# Fitting a helical minibinder to a nucleotidyltransferase domain

How can a helix satisfy a surface that mixes oily side chains, charges and exposed backbone? Covering the oily parts sheds water favorably, but any polar group buried with them needs a new partner. That is the problem posed by this site on a nucleotidyltransferase domain-containing protein from Candidatus Chrysopegis kryptomonas.

Target: MVRKWKWELYLNSIEKLAIEKLKNELLKIDGVVKVILFGSKVRGDFPRKSSIKSGESDIDILIIIEDLSSKDAVIKCVSEIELEYDIVLSPVIYTLKEYETNLKLKSPFFERIENEGISLL

Starting 65-residue binder: QDLLEAYKEIYYKIQYVAWQFRRGKYQSKNKKDKKYYGYEYQYSMGILRGLKRIIRYLKEEEKKQ

Every structure and change in binding here is predicted, not measured. Each step edits the binder and is compared with the working design, the best so far; only improvements carry forward.

## The far end of helix 1

Binder Tyr26 rests on target Val92 and Phe109. Hypothetically, would Tyr26 to Lys make binding worse or better?

Prediction: worse. Lysine forms a salt bridge with target Asp60, which apparently does not repay the lost hydrophobic packing.

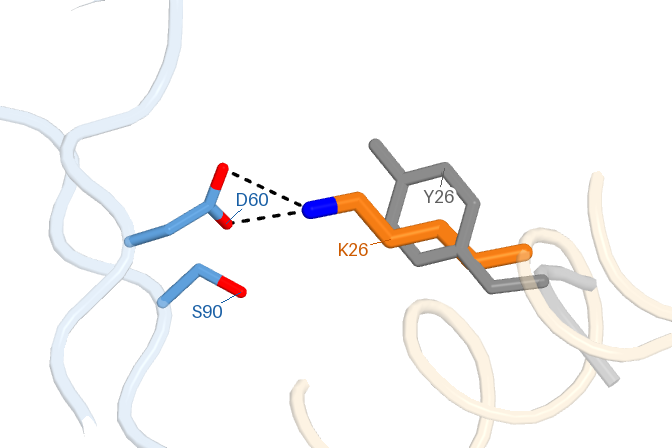
Tyr26 to Lys near target Asp60 and Ser90, with the old binder overlaid on the new pose: old side chain gray, new orange, target blue. Dashes in these pictures mark polar contacts in a single prediction; the discussion ignores those that don't recur across predictions.

Binder Arg23 touches target Tyr94, pairs with Glu98 and hydrogen-bonds to the Ile93 backbone. With Arg23 to Lys plus Tyr26 to Glu, is binding tightened or loosened?

Prediction: tightened, by the look of it. Lys23 keeps Tyr94 and Glu98, while Glu26 keeps Phe109. Both have fewer contacts than before, so the gain is unexplained, and neither earns the credit alone. Both enter the working design.

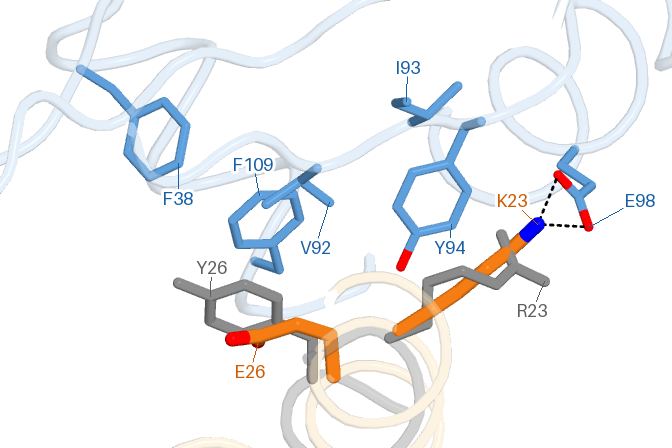
Arg23 to Lys and Tyr26 to Glu, with target Tyr94, Glu98 and Phe109.

Binder Gln20 has no steady partner, whereas Arg22 pairs with target Asp60, hydrogen-bonds to Ser90 and lies against Val92. Would adopting Gln20 to Asp with Arg22 to Tyr improve our hit?

Prediction: no, a large setback. Asp20 reaches target Lys71, but Tyr22 retains only Val92. Losing arginine's polar contacts may outweigh the new salt bridge.

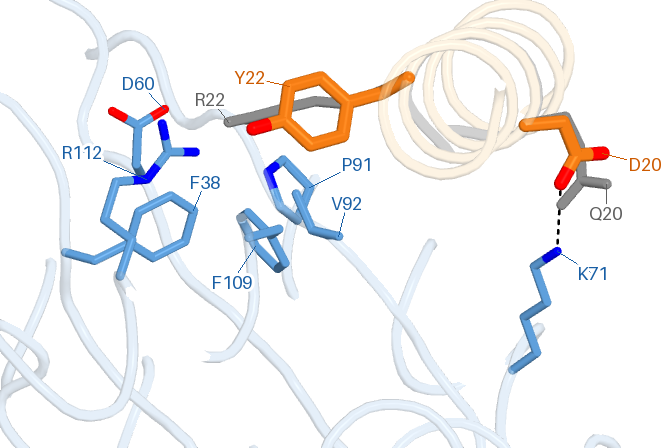
Gln20 to Asp and Arg22 to Tyr, with target Asp60, Lys71 and Val92.

Would Arg22 to Tyr alone, replacing that same partner of target Asp60 and Ser90, make binding worse or better?

Prediction: far worse. The ring lies on target Val92 and Phe109, but the salt bridge and hydrogen bonds vanish. This edit suffices for a large loss, suggesting that packing cannot replace them.

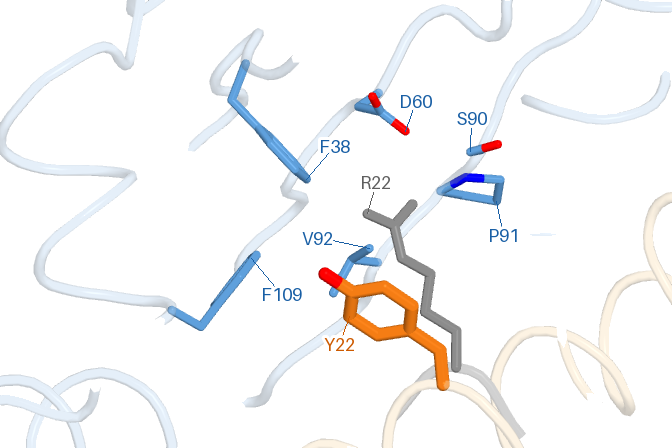
Arg22 to Tyr, with target Asp60, Ser90, Val92 and Phe109.

Binder Glu26 leans on target Phe109. With Glu26 to Asn, does binding tighten or loosen?

Prediction: it appears to loosen. Asparagine still touches Phe109, so contacts offer no explanation; glutamate's charge or greater affinity for helical conformations may matter.

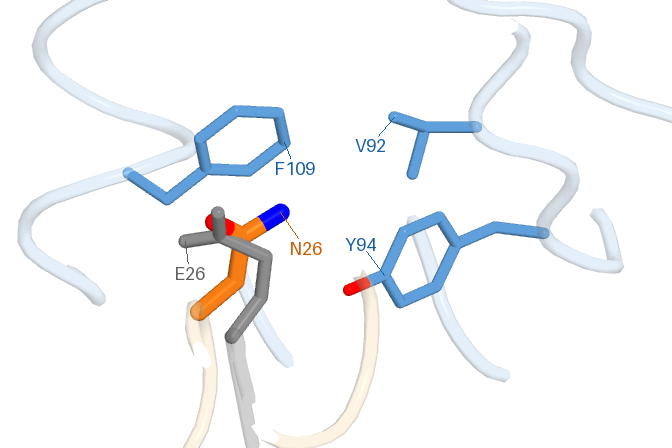
Glu26 to Asn beside target Val92, Tyr94 and Phe109.

## Across the helical face

Binder Tyr11 covers target Ser79 and Leu83 and hydrogen-bonds to Glu82; Lys23 meets Tyr94 and Glu98. Would Tyr11 to Ser with Lys23 to Trp improve on the working design?

Prediction: no, a severe setback. No reliable bound arrangement emerges. Disturbing two separate anchors may be too much, but the blame cannot be divided.

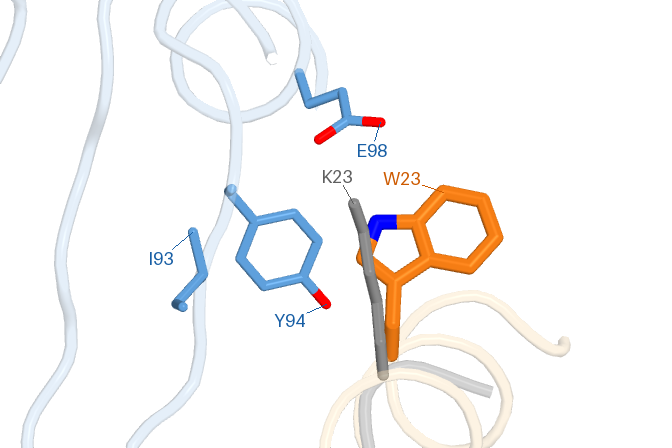
Lys23 to Trp near target Ile93, Tyr94 and Glu98.

Binder Tyr12 lies across target Lys76, Ser79 and Glu80, hydrogen-bonding to the last; Met45 grazes Asp58, Val88 and Leu89. Would Tyr12 to Glu with Met45 to Pro make binding worse or better?

Prediction: much worse, with no dependable placement on the target. Glutamate could repel Glu80, and proline could disrupt binder helix 2; either might be responsible.

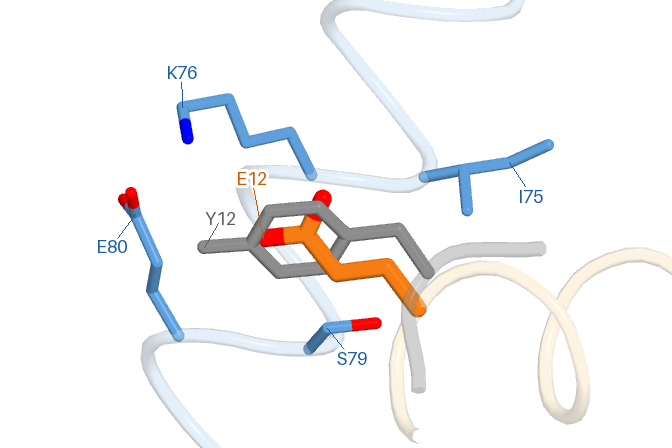
Tyr12 to Glu near target Lys76, Ser79 and Glu80.

Binder Tyr16 sits against target Lys71 and Ile75. With Tyr16 to Gly, is binding tightened or loosened?

Prediction: loosened, it seems. Glycine scarcely reaches Ile75, and binder Trp19 loses that residue too. Lost coverage and a floppier helix are plausible causes.

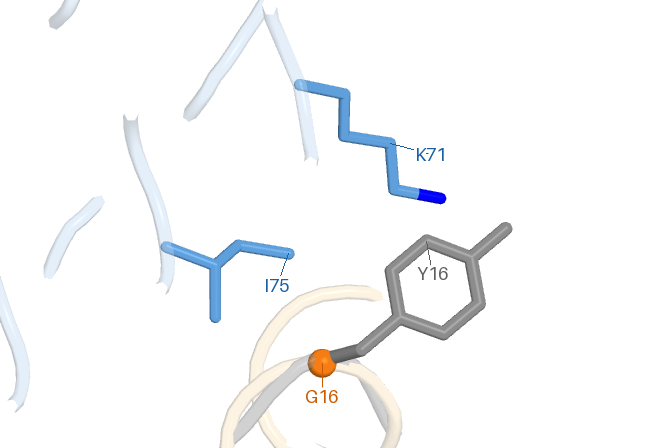
Tyr16 to Gly beside target Lys71 and Ile75.

Binder Arg22 holds target Asp60 and Ser90, and Lys23 holds Tyr94 and Glu98. Would Arg22 to Tyr with Lys23 to Arg improve our hit?

Prediction: no, a major setback. Arg23 preserves lysine's contacts, but Tyr22 keeps just Val92. A positive charge next door apparently cannot stand in for Arg22.

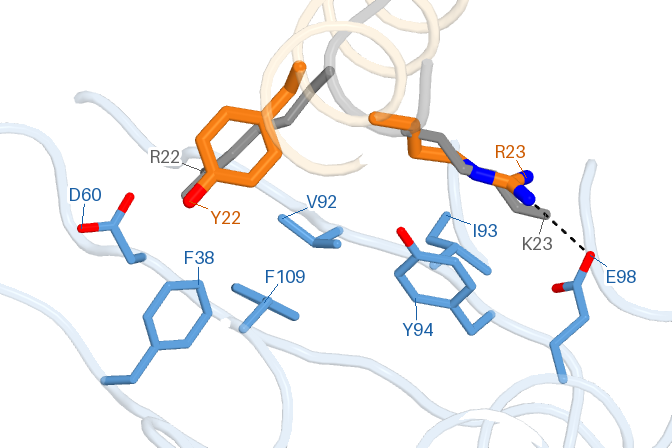
Arg22 to Tyr and Lys23 to Arg, with target Asp60, Val92, Tyr94 and Glu98.

Would Lys23 to His alone, changing the binder's partner for target Tyr94 and Glu98, make binding worse or better?

Prediction: far worse. Histidine touches Tyr94 but drops the Glu98 salt bridge. Shorter and usually neutral, it probably serves that carboxylate poorly.

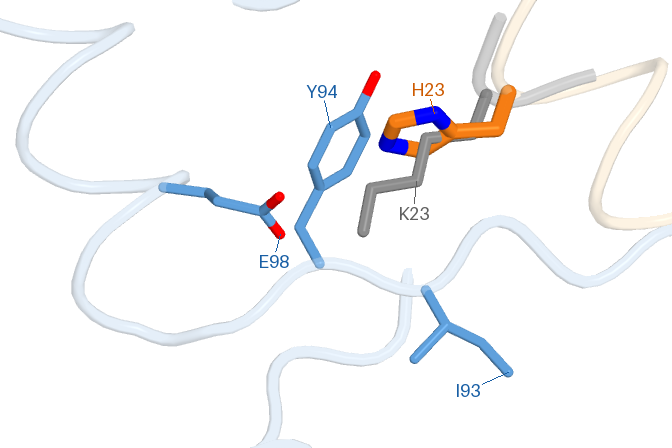
Lys23 to His, with target Ile93, Tyr94 and Glu98.

Binder Gln20 makes no lasting contact. With Gln20 to Asp by itself, does binding tighten or loosen?

Prediction: it looks looser, despite a salt bridge to target Lys71. Exposed ion pairs often earn little, and aspartate's poor fit within helices may cost more.

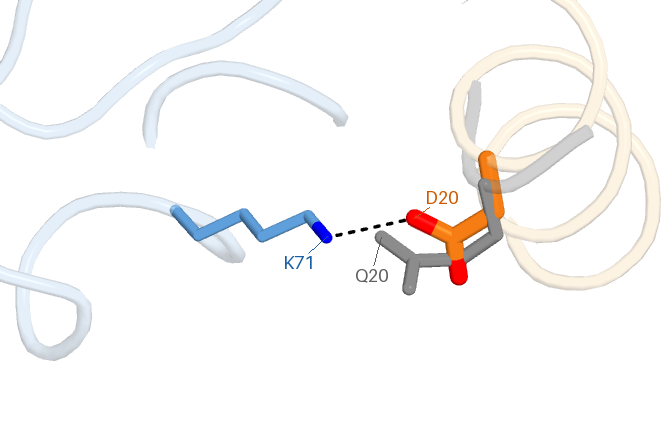
Gln20 to Asp beside target Lys71.

Binder Tyr11 contacts target Ser79, Glu82 and Leu83. Would the Tyr11 to Leu variant be an improvement?

Prediction: no, a setback. Leucine keeps only Leu83, and Glu82 loses hydrogen bonds from binder positions 11 and 15, though binder Lys52 now pairs with it. This spot seems to favor a ring with a polar tip.

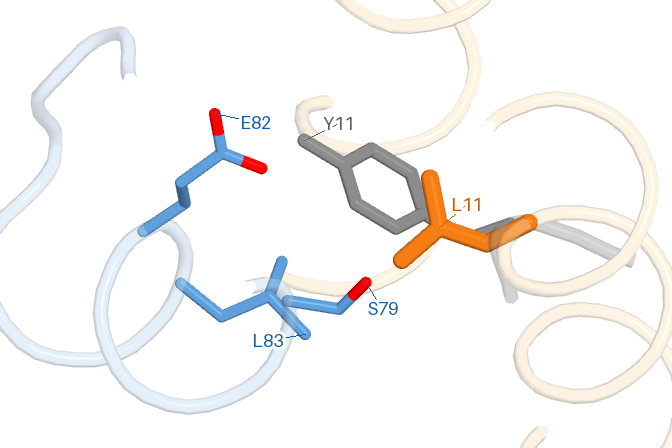
Tyr11 to Leu, with target Ser79, Glu82 and Leu83.

Binder Arg22 and Lys23 pair with target Asp60 and Glu98, respectively. Would Arg22 to Asn with Lys23 to Trp make binding worse or better?

Prediction: much worse. Trp23 spreads over target Val92, Tyr94 and Phe109 and hydrogen-bonds to Tyr94, while Asn22 only brushes Ser90. Losing both salt bridges likely outweighs the added packing.

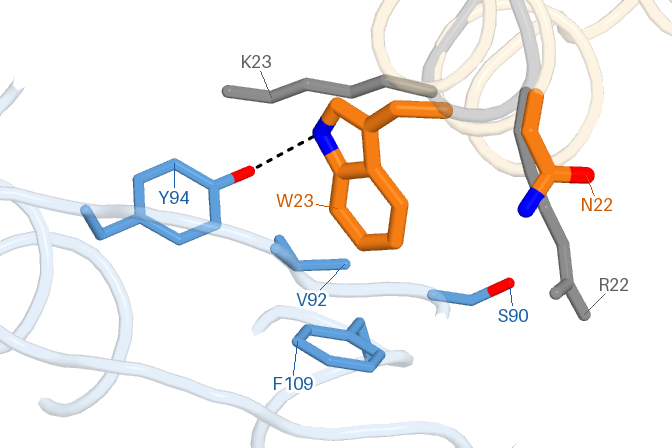
Arg22 to Asn and Lys23 to Trp near target Ser90, Val92, Tyr94 and Phe109, with the old binder overlaid on the new pose.

Binder Tyr16 covers target Lys71 and Ile75. With Tyr16 to His, is binding tightened or loosened?

Prediction: loosened, apparently. Both contacts survive, so they do not explain the loss. As with glycine, a smaller side chain may shield Ile75 less well.

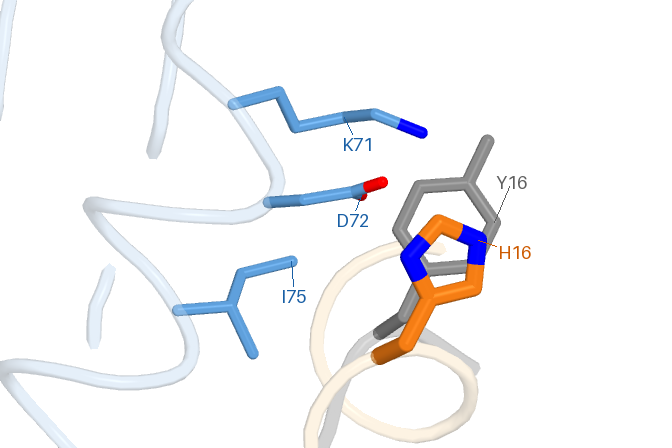
Tyr16 to His, with target Lys71, Asp72 and Ile75.

Binder Trp19 spans target Lys71, Ile75, Val92 and Ile93, hydrogen-bonding to the Ile93 backbone. Would Trp19 to Ser improve our hit?

Prediction: yes, a large improvement. Serine nestles against target Pro91 and hydrogen-bonds to its backbone. Binder Lys23 gains Val92 and Gln27 gains a hydrogen bond to Tyr94, while Arg22 releases Val92 and the Ser90 backbone. Removing the bulky ring may let the helix settle better against the target's strand. Ser19 joins the working design.

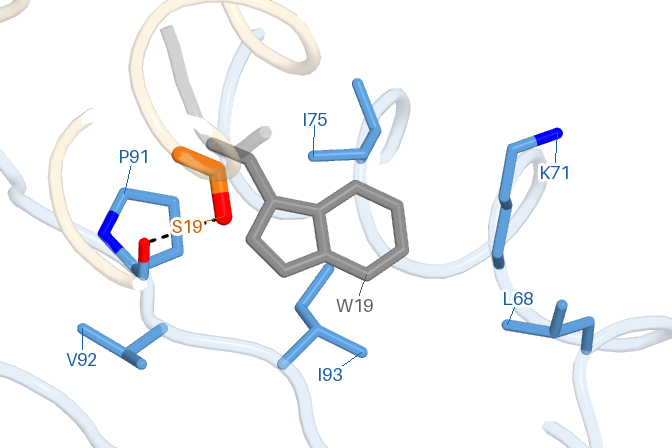
Trp19 to Ser, with target Lys71, Ile75, Pro91, Val92 and Ile93.

## The target's acidic residues

On helix 2, binder Arg56 pairs with target Asp86. Would Arg56 to Lys make binding worse or better?

Prediction: neither. Lysine keeps the salt bridge and lies against Asp86, a plausibly equivalent exchange. Arg56 stays.

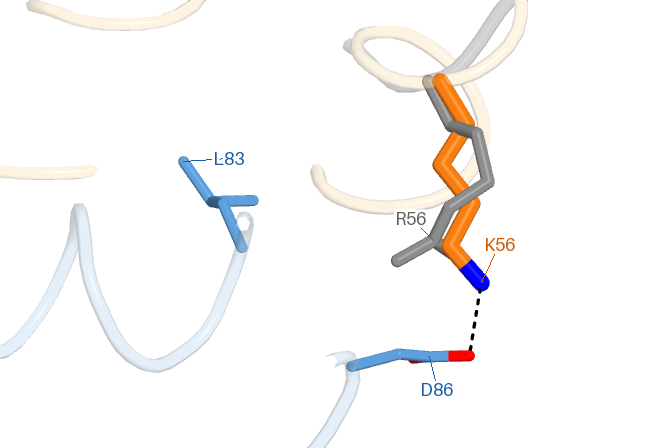
Arg56 to Lys beside target Leu83 and Asp86.

With Arg56 to Met, replacing that same partner of target Asp86, does binding tighten or loosen?

Prediction: seemingly neither, so Arg56 again stays. Methionine trades the salt bridge for packing on target Leu83. The bridge may be dispensable, perhaps because binder Lys52 also pairs with Asp86.

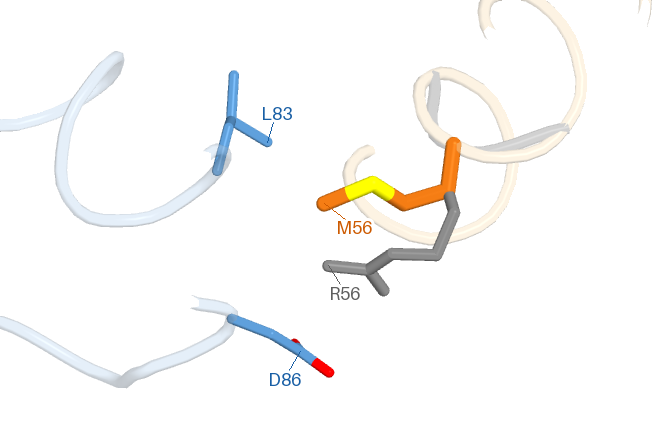
Arg56 to Met beside target Leu83 and Asp86.

Binder Arg22 now engages target Asp60 and Ser90, close to the like-charged Arg112; Lys23 engages Val92, the Ile93 backbone, Tyr94 and Glu98. Would Arg22 to Tyr with Lys23 to His improve on the working design?

Prediction: no, a setback. Tyr22 rests on target Phe38, Ser90 and Val92 and hydrogen-bonds to Asp60; His23 touches Tyr94 and hydrogen-bonds to Glu98. These bonds seem poor substitutes for salt bridges. Binder Glu26 also loses the ion pair it makes with Arg112 in the working design.

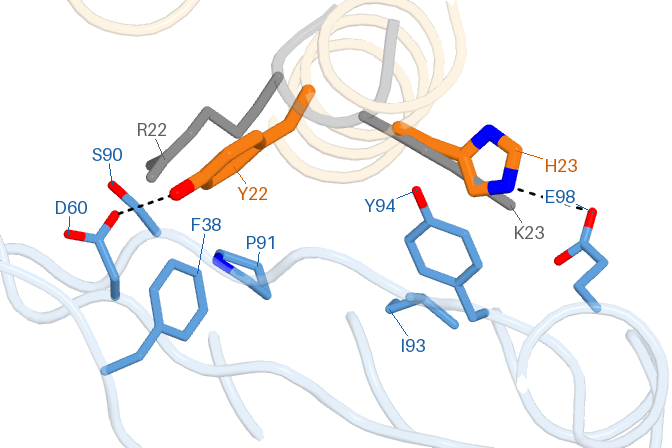
Arg22 to Tyr and Lys23 to His, with target Asp60, Ser90, Tyr94 and Glu98.

## The whole interface

The best design carries Trp19 to Ser, Arg23 to Lys and Tyr26 to Glu. It is predicted to bind far better than the start, with a confidently modelled interface.

Its sequence: QDLLEAYKEIYYKIQYVASQFRKGKEQSKNKKDKKYYGYEYQYSMGILRGLKRIIRYLKEEEKKQ

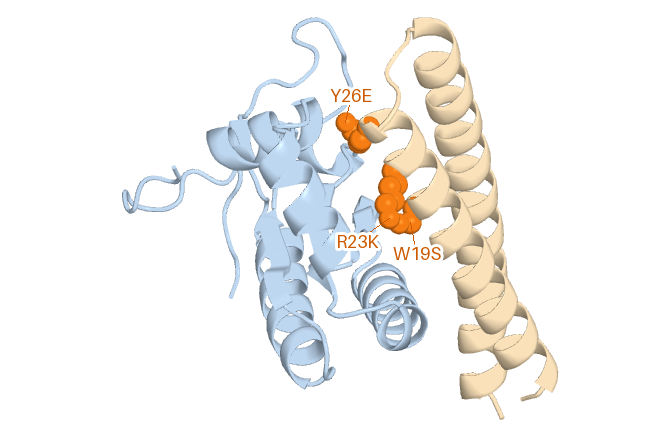
The final complex, with the target pale blue, the binder pale orange and the changed side chains as orange spheres.

So what does this target want? Along its strands, the predictions favor long, positive binder side chains, Arg22 for target Asp60 and Lys23 for Glu98, alongside a small, polar Ser19 against Pro91. Glutamate suits binder position 26, near target Phe109 and Arg112.

Against the target's helix, they favor binder Tyr11 and Tyr16; Tyr12 also packs there, though it is never edited alone. Binder Lys8, Gln15, Gln27, Tyr41, Lys52 and Ile55 supply further, untested contacts, while position 56 accepts arginine, lysine or methionine.

The predictions argue against tryptophan at binder position 19, aspartate at 20, uncharged replacements at 22 or 23, and smaller residues at 11 or 16. An added contact helps only if it is worth more than what the edit gives up.